Designing a minibinder against V/A-type ATPase subunit E

The target is subunit E of the V/A-type H+-transporting ATPase from Desemzia, or possibly one domain of it. The site is a mostly helical surface with both hydrophobic and charged side chains.

Target sequence: MADLKLLTDRLMENERSKTQVLIKEAEKEAEEILRASDEALKDEKQKRQERIQTEQKAQYEQDKNALSNKRRNELLTVKQHALTDVFDSAKERMEQLDNTEFQQFLTAVLGQYQDKEVDLIFGEKTQPLVSPEFISELKETTKTTVHLKEETIAKTAGFIIRHNGIDYNYTFDALIDDIKEDVLPTVSQKLFQ

Starting minibinder, 63 residues: SDEVQRDFERVLRRVMRRRGPPRHPLVRLRFEGYELEAPPEYAPVVLAMAAIAIVAEELRRRR

The binder meets the site with two helices, a strand and nearby loops. Every structure and effect on binding below comes from computation, with nothing tested by experiment. Each design puts two mutations into the parent, the best binder so far, so their individual effects are uncertain.

1. What do E41N and A48L do in the binder's second helix? The modelled interface deteriorates. Asn41 keeps glutamate's contact with target Gln112. Leu48 adds target Ile176 to alanine's partners, but binder Ile52 loses Ile176 and Ile179, suggesting that the larger side chain crowds its neighbour.

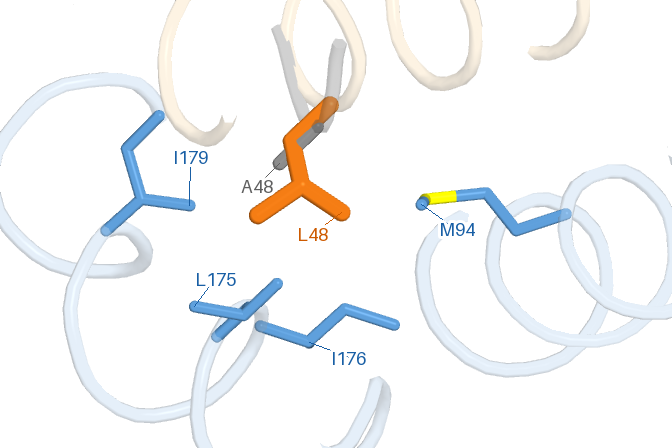
A48L beside target Met94, Leu175, Ile176 and Ile179, with the old side chain gray, the new one orange and target residues blue, as in every close-up. Each close-up shows one of several predicted models, with close polar atoms joined by dashes; only those that persist from model to model count as bonds in the text.

2. How do V46A and A51M fare in the same helix? The modelled interface improves, and this design becomes the parent. Position 46 has no lasting target contact either way. Met51 keeps alanine's contacts with target Ala90 and Met94 and also reaches Arg93. Its flexible, hydrophobic chain may fill spare room, although binder Phe31 loses its hold nearby.

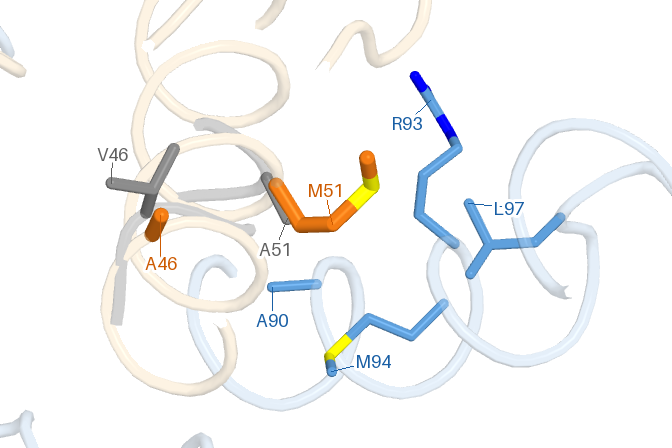
A51M and V46A, with target Ala90, Arg93, Met94 and Leu97.

3. What follows from A43W and I54W, also in the second helix? The modelled interface deteriorates. Both positions previously only grazed the target; now Trp43 rests against its Phe105 and Ala108, and Trp54 against its Arg93. However, binder Arg30 and Glu32 lose their backbone hydrogen bonds to target Gln104 and Glu101, so the bulky rings may displace the strand.

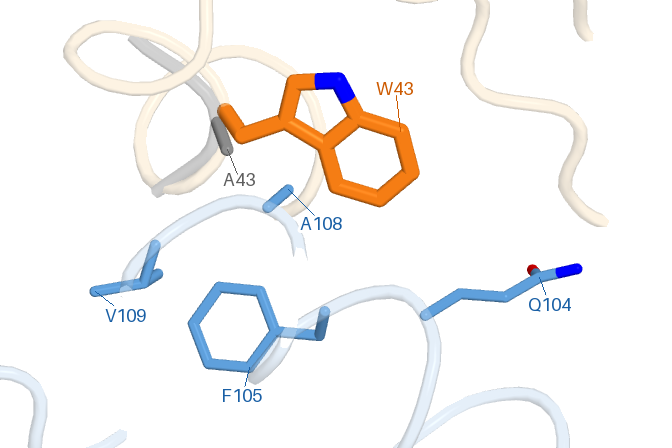
A43W with target Gln104, Phe105, Ala108 and Val109.

4. What about F31L in the strand with I52K in the second helix? The modelled interface deteriorates sharply. Phe31's already light contacts dwindle with leucine. Ile52 nestles among target Phe87, Ile176, Ile179 and Val183, whereas Lys52 keeps only Val183. Placing a charge in this hydrophobic patch is the likely cost.

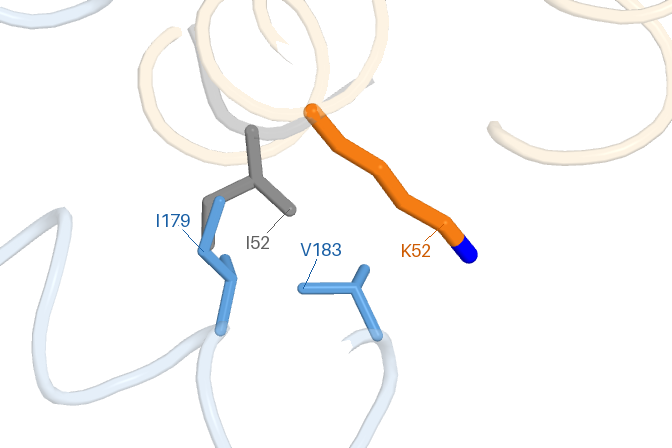
I52K with target Ile179 and Val183, the old binder overlaid on the new pose.

5. How does the second helix respond to P40N and P44I? Here the modelled interface deteriorates severely. Asn40 trades proline's contacts with target Gly111 and Gln112 for a hydrogen bond to the Ala108 backbone. Ile44 retains target Phe105 and Leu175 but loses Val109 and Tyr170. Poorer packing or an altered start to the helix could be responsible.

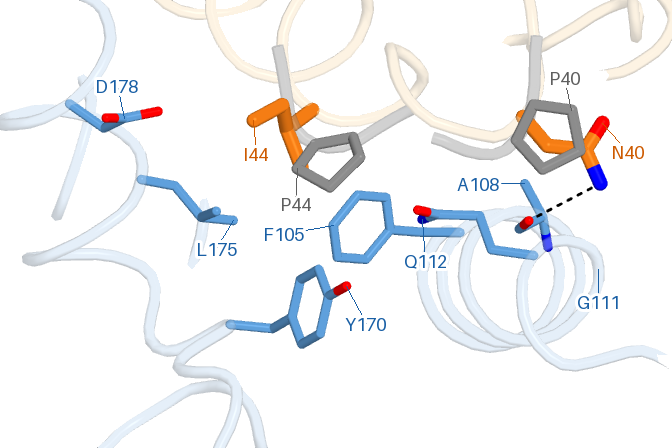
P44I and P40N, with target Phe105, Ala108, Gly111, Gln112, Tyr170 and Leu175.

6. What happens with R18N in the first helix and H24K in a loop? The modelled interface is essentially unchanged. Asn18 gives up arginine's salt bridge to target Asp182. Lys24 replaces histidine's contact with target Gln112 with a hydrogen bond to the Gly111 backbone. Either the changes offset each other or neither matters much.

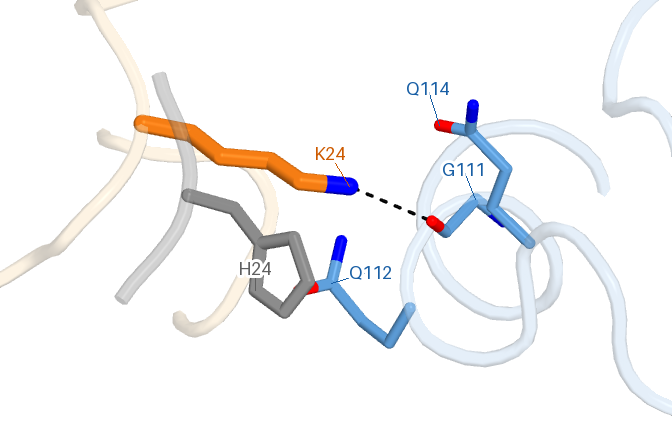
H24K with target Gly111, Gln112 and Gln114.

7. Where do R19L and E58Y, one in each helix, lead? The modelled interface deteriorates. Arg19 forms salt bridges with target Asp178 and Asp182 and a hydrogen bond to the Asp178 backbone, while Glu58 pairs with target Arg93. Neither uncharged replacement holds a contact, so lost charge pairing is a plausible cause.

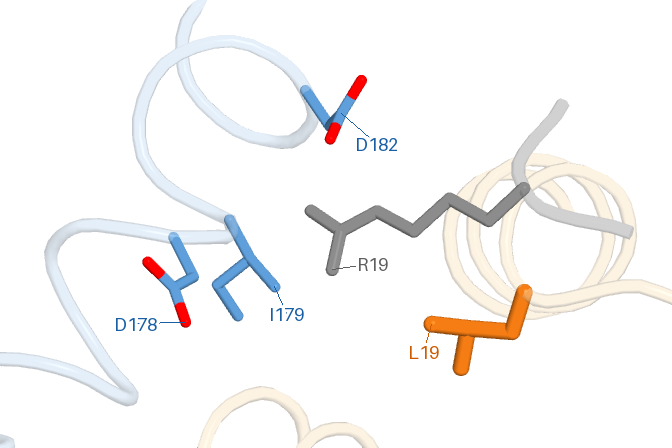
R19L with target Asp178, Ile179 and Asp182.

8. What comes of L29Q in the strand and R60F in the second helix? The modelled interface holds level. Position 29 shifts from target Gln104 to Ala108. Phe60 removes arginine's positive charge from beside target Lys190 but only brushes that residue, and binder Glu57 loses its salt bridge there, perhaps cancelling any benefit.

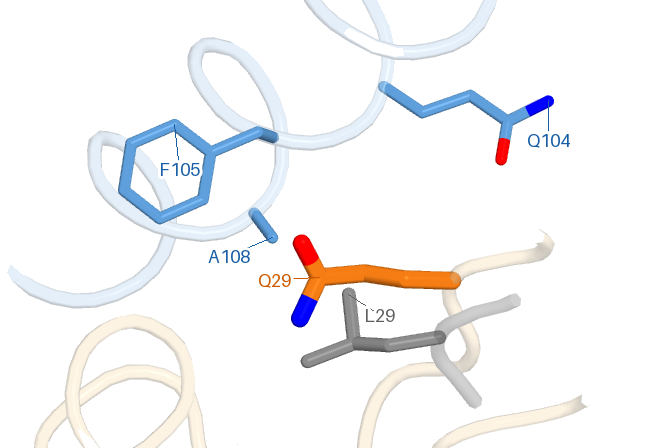
L29Q with target Gln104, Phe105 and Ala108.

9. What is the effect of M51F in the second helix and R63L at the tail? The modelled interface stays much the same. Phe51 keeps target Arg93 and Met94 and exchanges Ala90 for Leu97, suggesting room for different large hydrophobic residues. Leu63 loses arginine's hydrogen bond to the backbone of target Leu191.

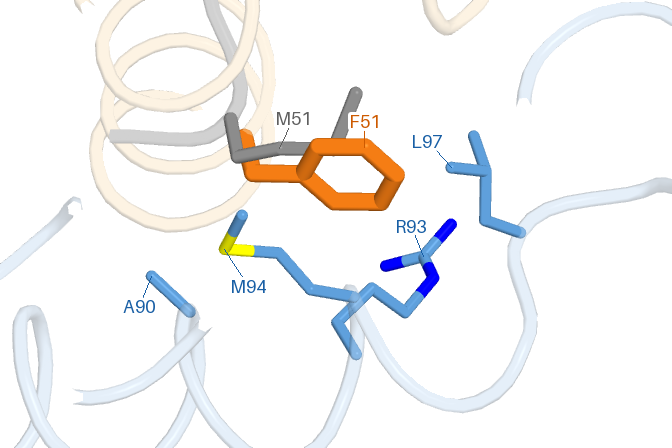
M51F with target Ala90, Arg93, Met94 and Leu97.

10. How do R19K and L47I, one per helix, compare with the parent? The modelled interface deteriorates. Lysine preserves the charge but none of arginine's bonds to target Asp178 and Asp182, perhaps lacking its reach and broad hydrogen-bonding tip. Ile47, branched nearer the backbone than leucine, keeps target Met94 and Phe105 but misses Leu97.

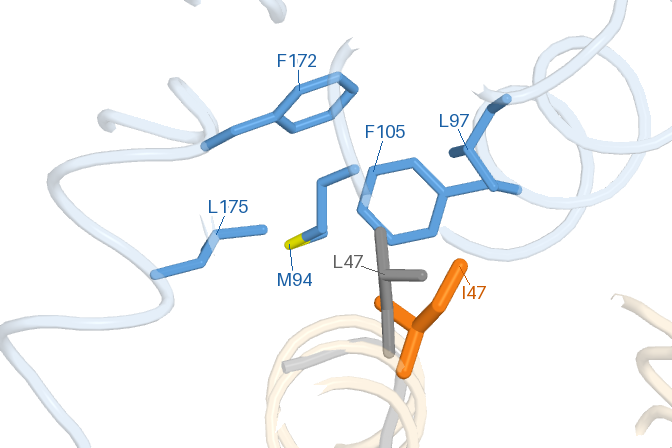
L47I with target Met94, Leu97, Phe105, Phe172 and Leu175.

11. And R19F in the first helix with L29M in the strand? The modelled interface deteriorates. Phe19 cannot pair with the target aspartates as arginine does and finds no other partner. Met29 moves from target Gln104 to Ala108. Glutamine makes that same shift in design 8 without a net penalty, which points toward position 19.

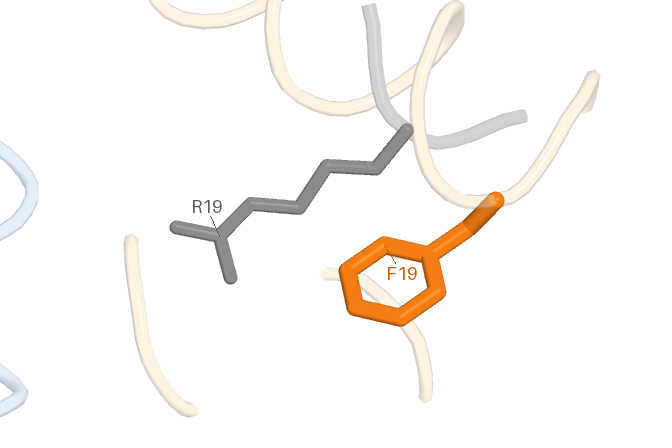
R19F, with the old binder overlaid on the new pose and no target residue near enough to draw.

12. What do A50I and R60L bring to the second helix? The modelled interface shows no real change. Position 50 remains without a stable target contact. Leu60 removes the like charge beside target Lys190 and lies against both it and Leu191, though binder Glu57 again loses its salt bridge.

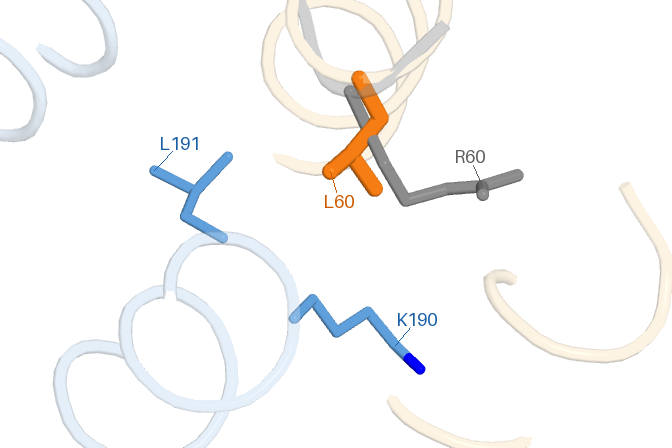
R60L with target Lys190 and Leu191.

13. How do R30L in the strand and E32S in the following loop play out? The modelled interface is about the same. Their hydrogen bonds to target Gln104 and Glu101 survive, as these use the binder's backbone. Ser32 loses glutamate's salt bridge to target Arg93, which appears dispensable here.

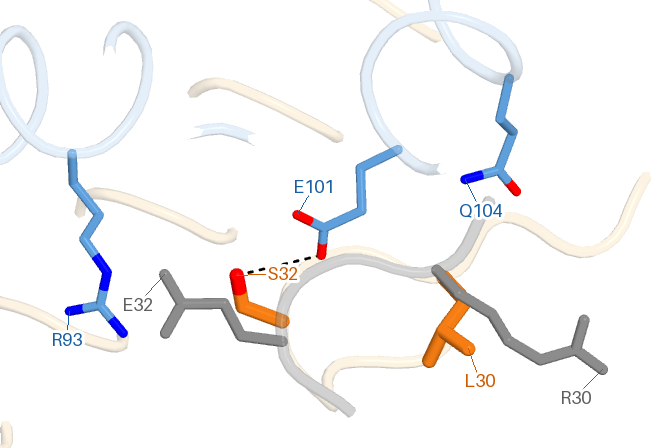
E32S and R30L, with target Arg93, Glu101 and Gln104.

14. What results from R19H in the first helix and H24G in the loop? The modelled interface deteriorates. Histidine, shorter and mostly neutral, keeps none of arginine's bonds to target Asp178 and Asp182. Gly24 has no side chain to maintain the contact with target Gln112, which may add to the loss.

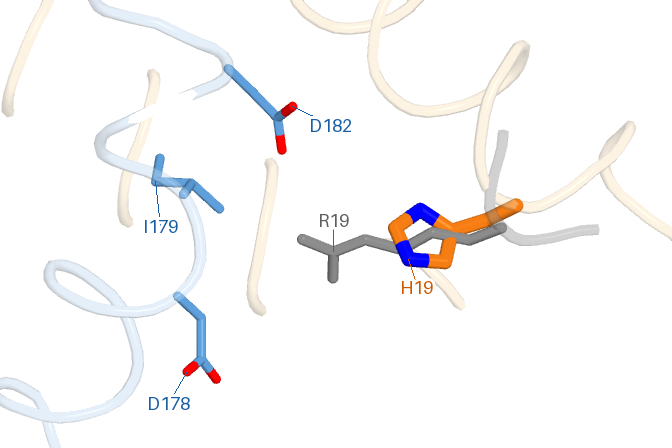
R19H with target Asp178, Ile179 and Asp182.

15. What do V11L in the first helix and R60E in the second achieve? They leave the modelled interface roughly unchanged. Leu11 touches target Thr186 just as valine does. Glu60 turns a like-charge pairing with target Lys190 into a salt bridge, and the contacts do not explain why this brings no gain.

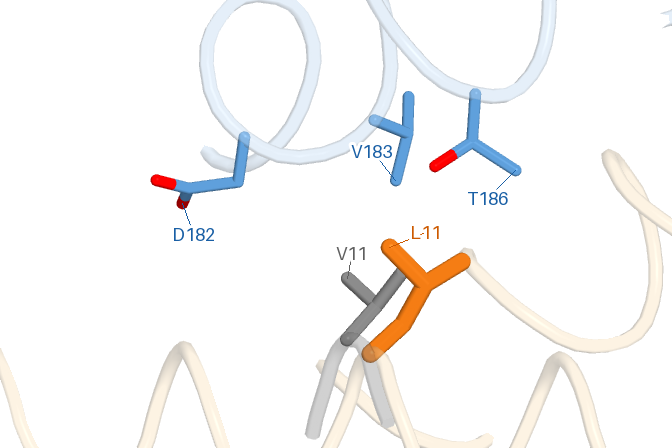
V11L with target Asp182, Val183 and Thr186.

16. What about I52L in the second helix with R63L at the tail? The modelled interface holds steady. Leu52 keeps target Phe87, Ile176 and Val183 and swaps Ile179 for Ala90. Unlike lysine, it preserves the hydrophobic character of this spot. Arg63's hydrogen bond to target Leu191 again goes without evident cost.

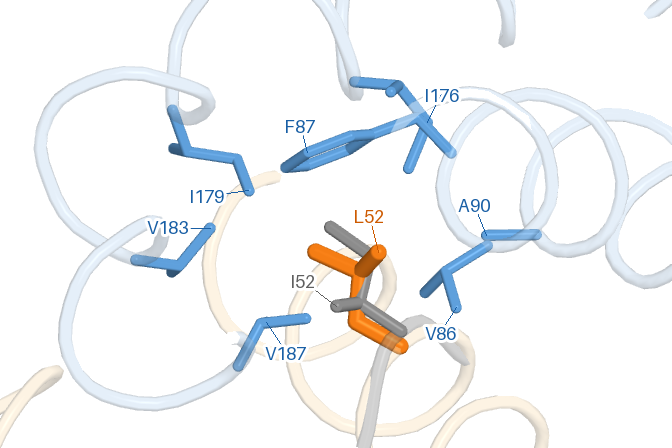
I52L with target Val86, Phe87, Ala90, Ile176, Ile179, Val183 and Val187.

17. How do R18Y in the first helix and P44M in the second perform? The modelled interface neither gains nor loses appreciably. Tyr18 drops the salt bridge to target Asp182. Met44 keeps all of proline's partners and adds target Phe159 and Phe172, while binder Val45 and Ala48 lose some packing. Proline is therefore not essential at 44.

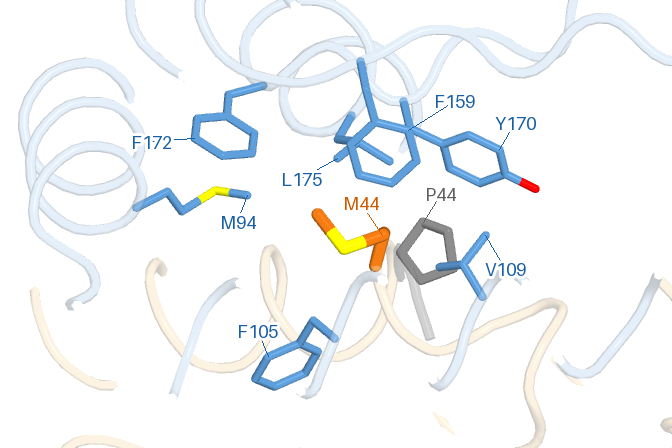
P44M with target Met94, Phe105, Val109, Phe159, Tyr170, Phe172 and Leu175.

18. What happens with L59R and R60I, late in the second helix? The modelled interface improves, making this the new parent. Leu59 only skims target Val86 and Leu191, whereas Arg59 forms a salt bridge with target Asp85 and a hydrogen bond with Ser89. Ile60 touches target Lys190 without a like charge. Other replacements at 60 come with no net gain, so Arg59 is the likelier contributor.

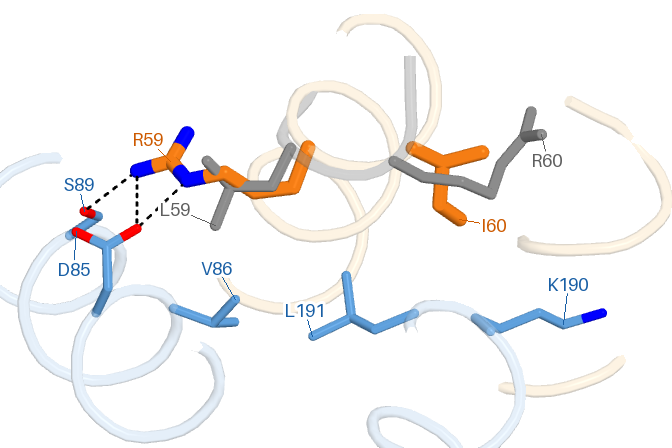
L59R and R60I, with target Asp85, Val86, Ser89, Lys190 and Leu191.

Design 18 is the best overall, carrying V46A, A51M, L59R and R60I, and its interface is predicted with confidence.

Final sequence: SDEVQRDFERVLRRVMRRRGPPRHPLVRLRFEGYELEAPPEYAPVALAMAMIAIVAEERIRRR

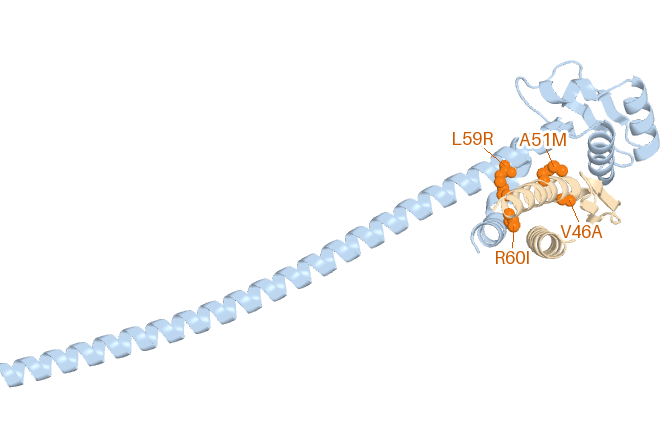
The final complex, with the target pale blue, the binder pale orange and side chains that differ from the start as orange spheres.

For this target, the predictions favor a hydrophobic face on the binder's second helix. That means proline or methionine at 44 and leucine at 47 against target Phe105, a small alanine at 48, methionine or phenylalanine at 51 against target Met94, and isoleucine or leucine at 52 against target Phe87 and Ile176.

Around that core, they favor arginine at 19 for target Asp178 and Asp182, since every design replacing it deteriorates, and arginine at 59 for target Asp85 and Ser89. The backbone hydrogen bonds from binder positions 30 and 32 seem worth preserving, while the side chains at 18, 30, 32, 60 and 63 appear more forgiving.

The predictions argue against a charge at 52, extra bulk at 48, tryptophans at both 43 and 54, and the pairing of P40N with P44I, though none of these mutations is tested alone.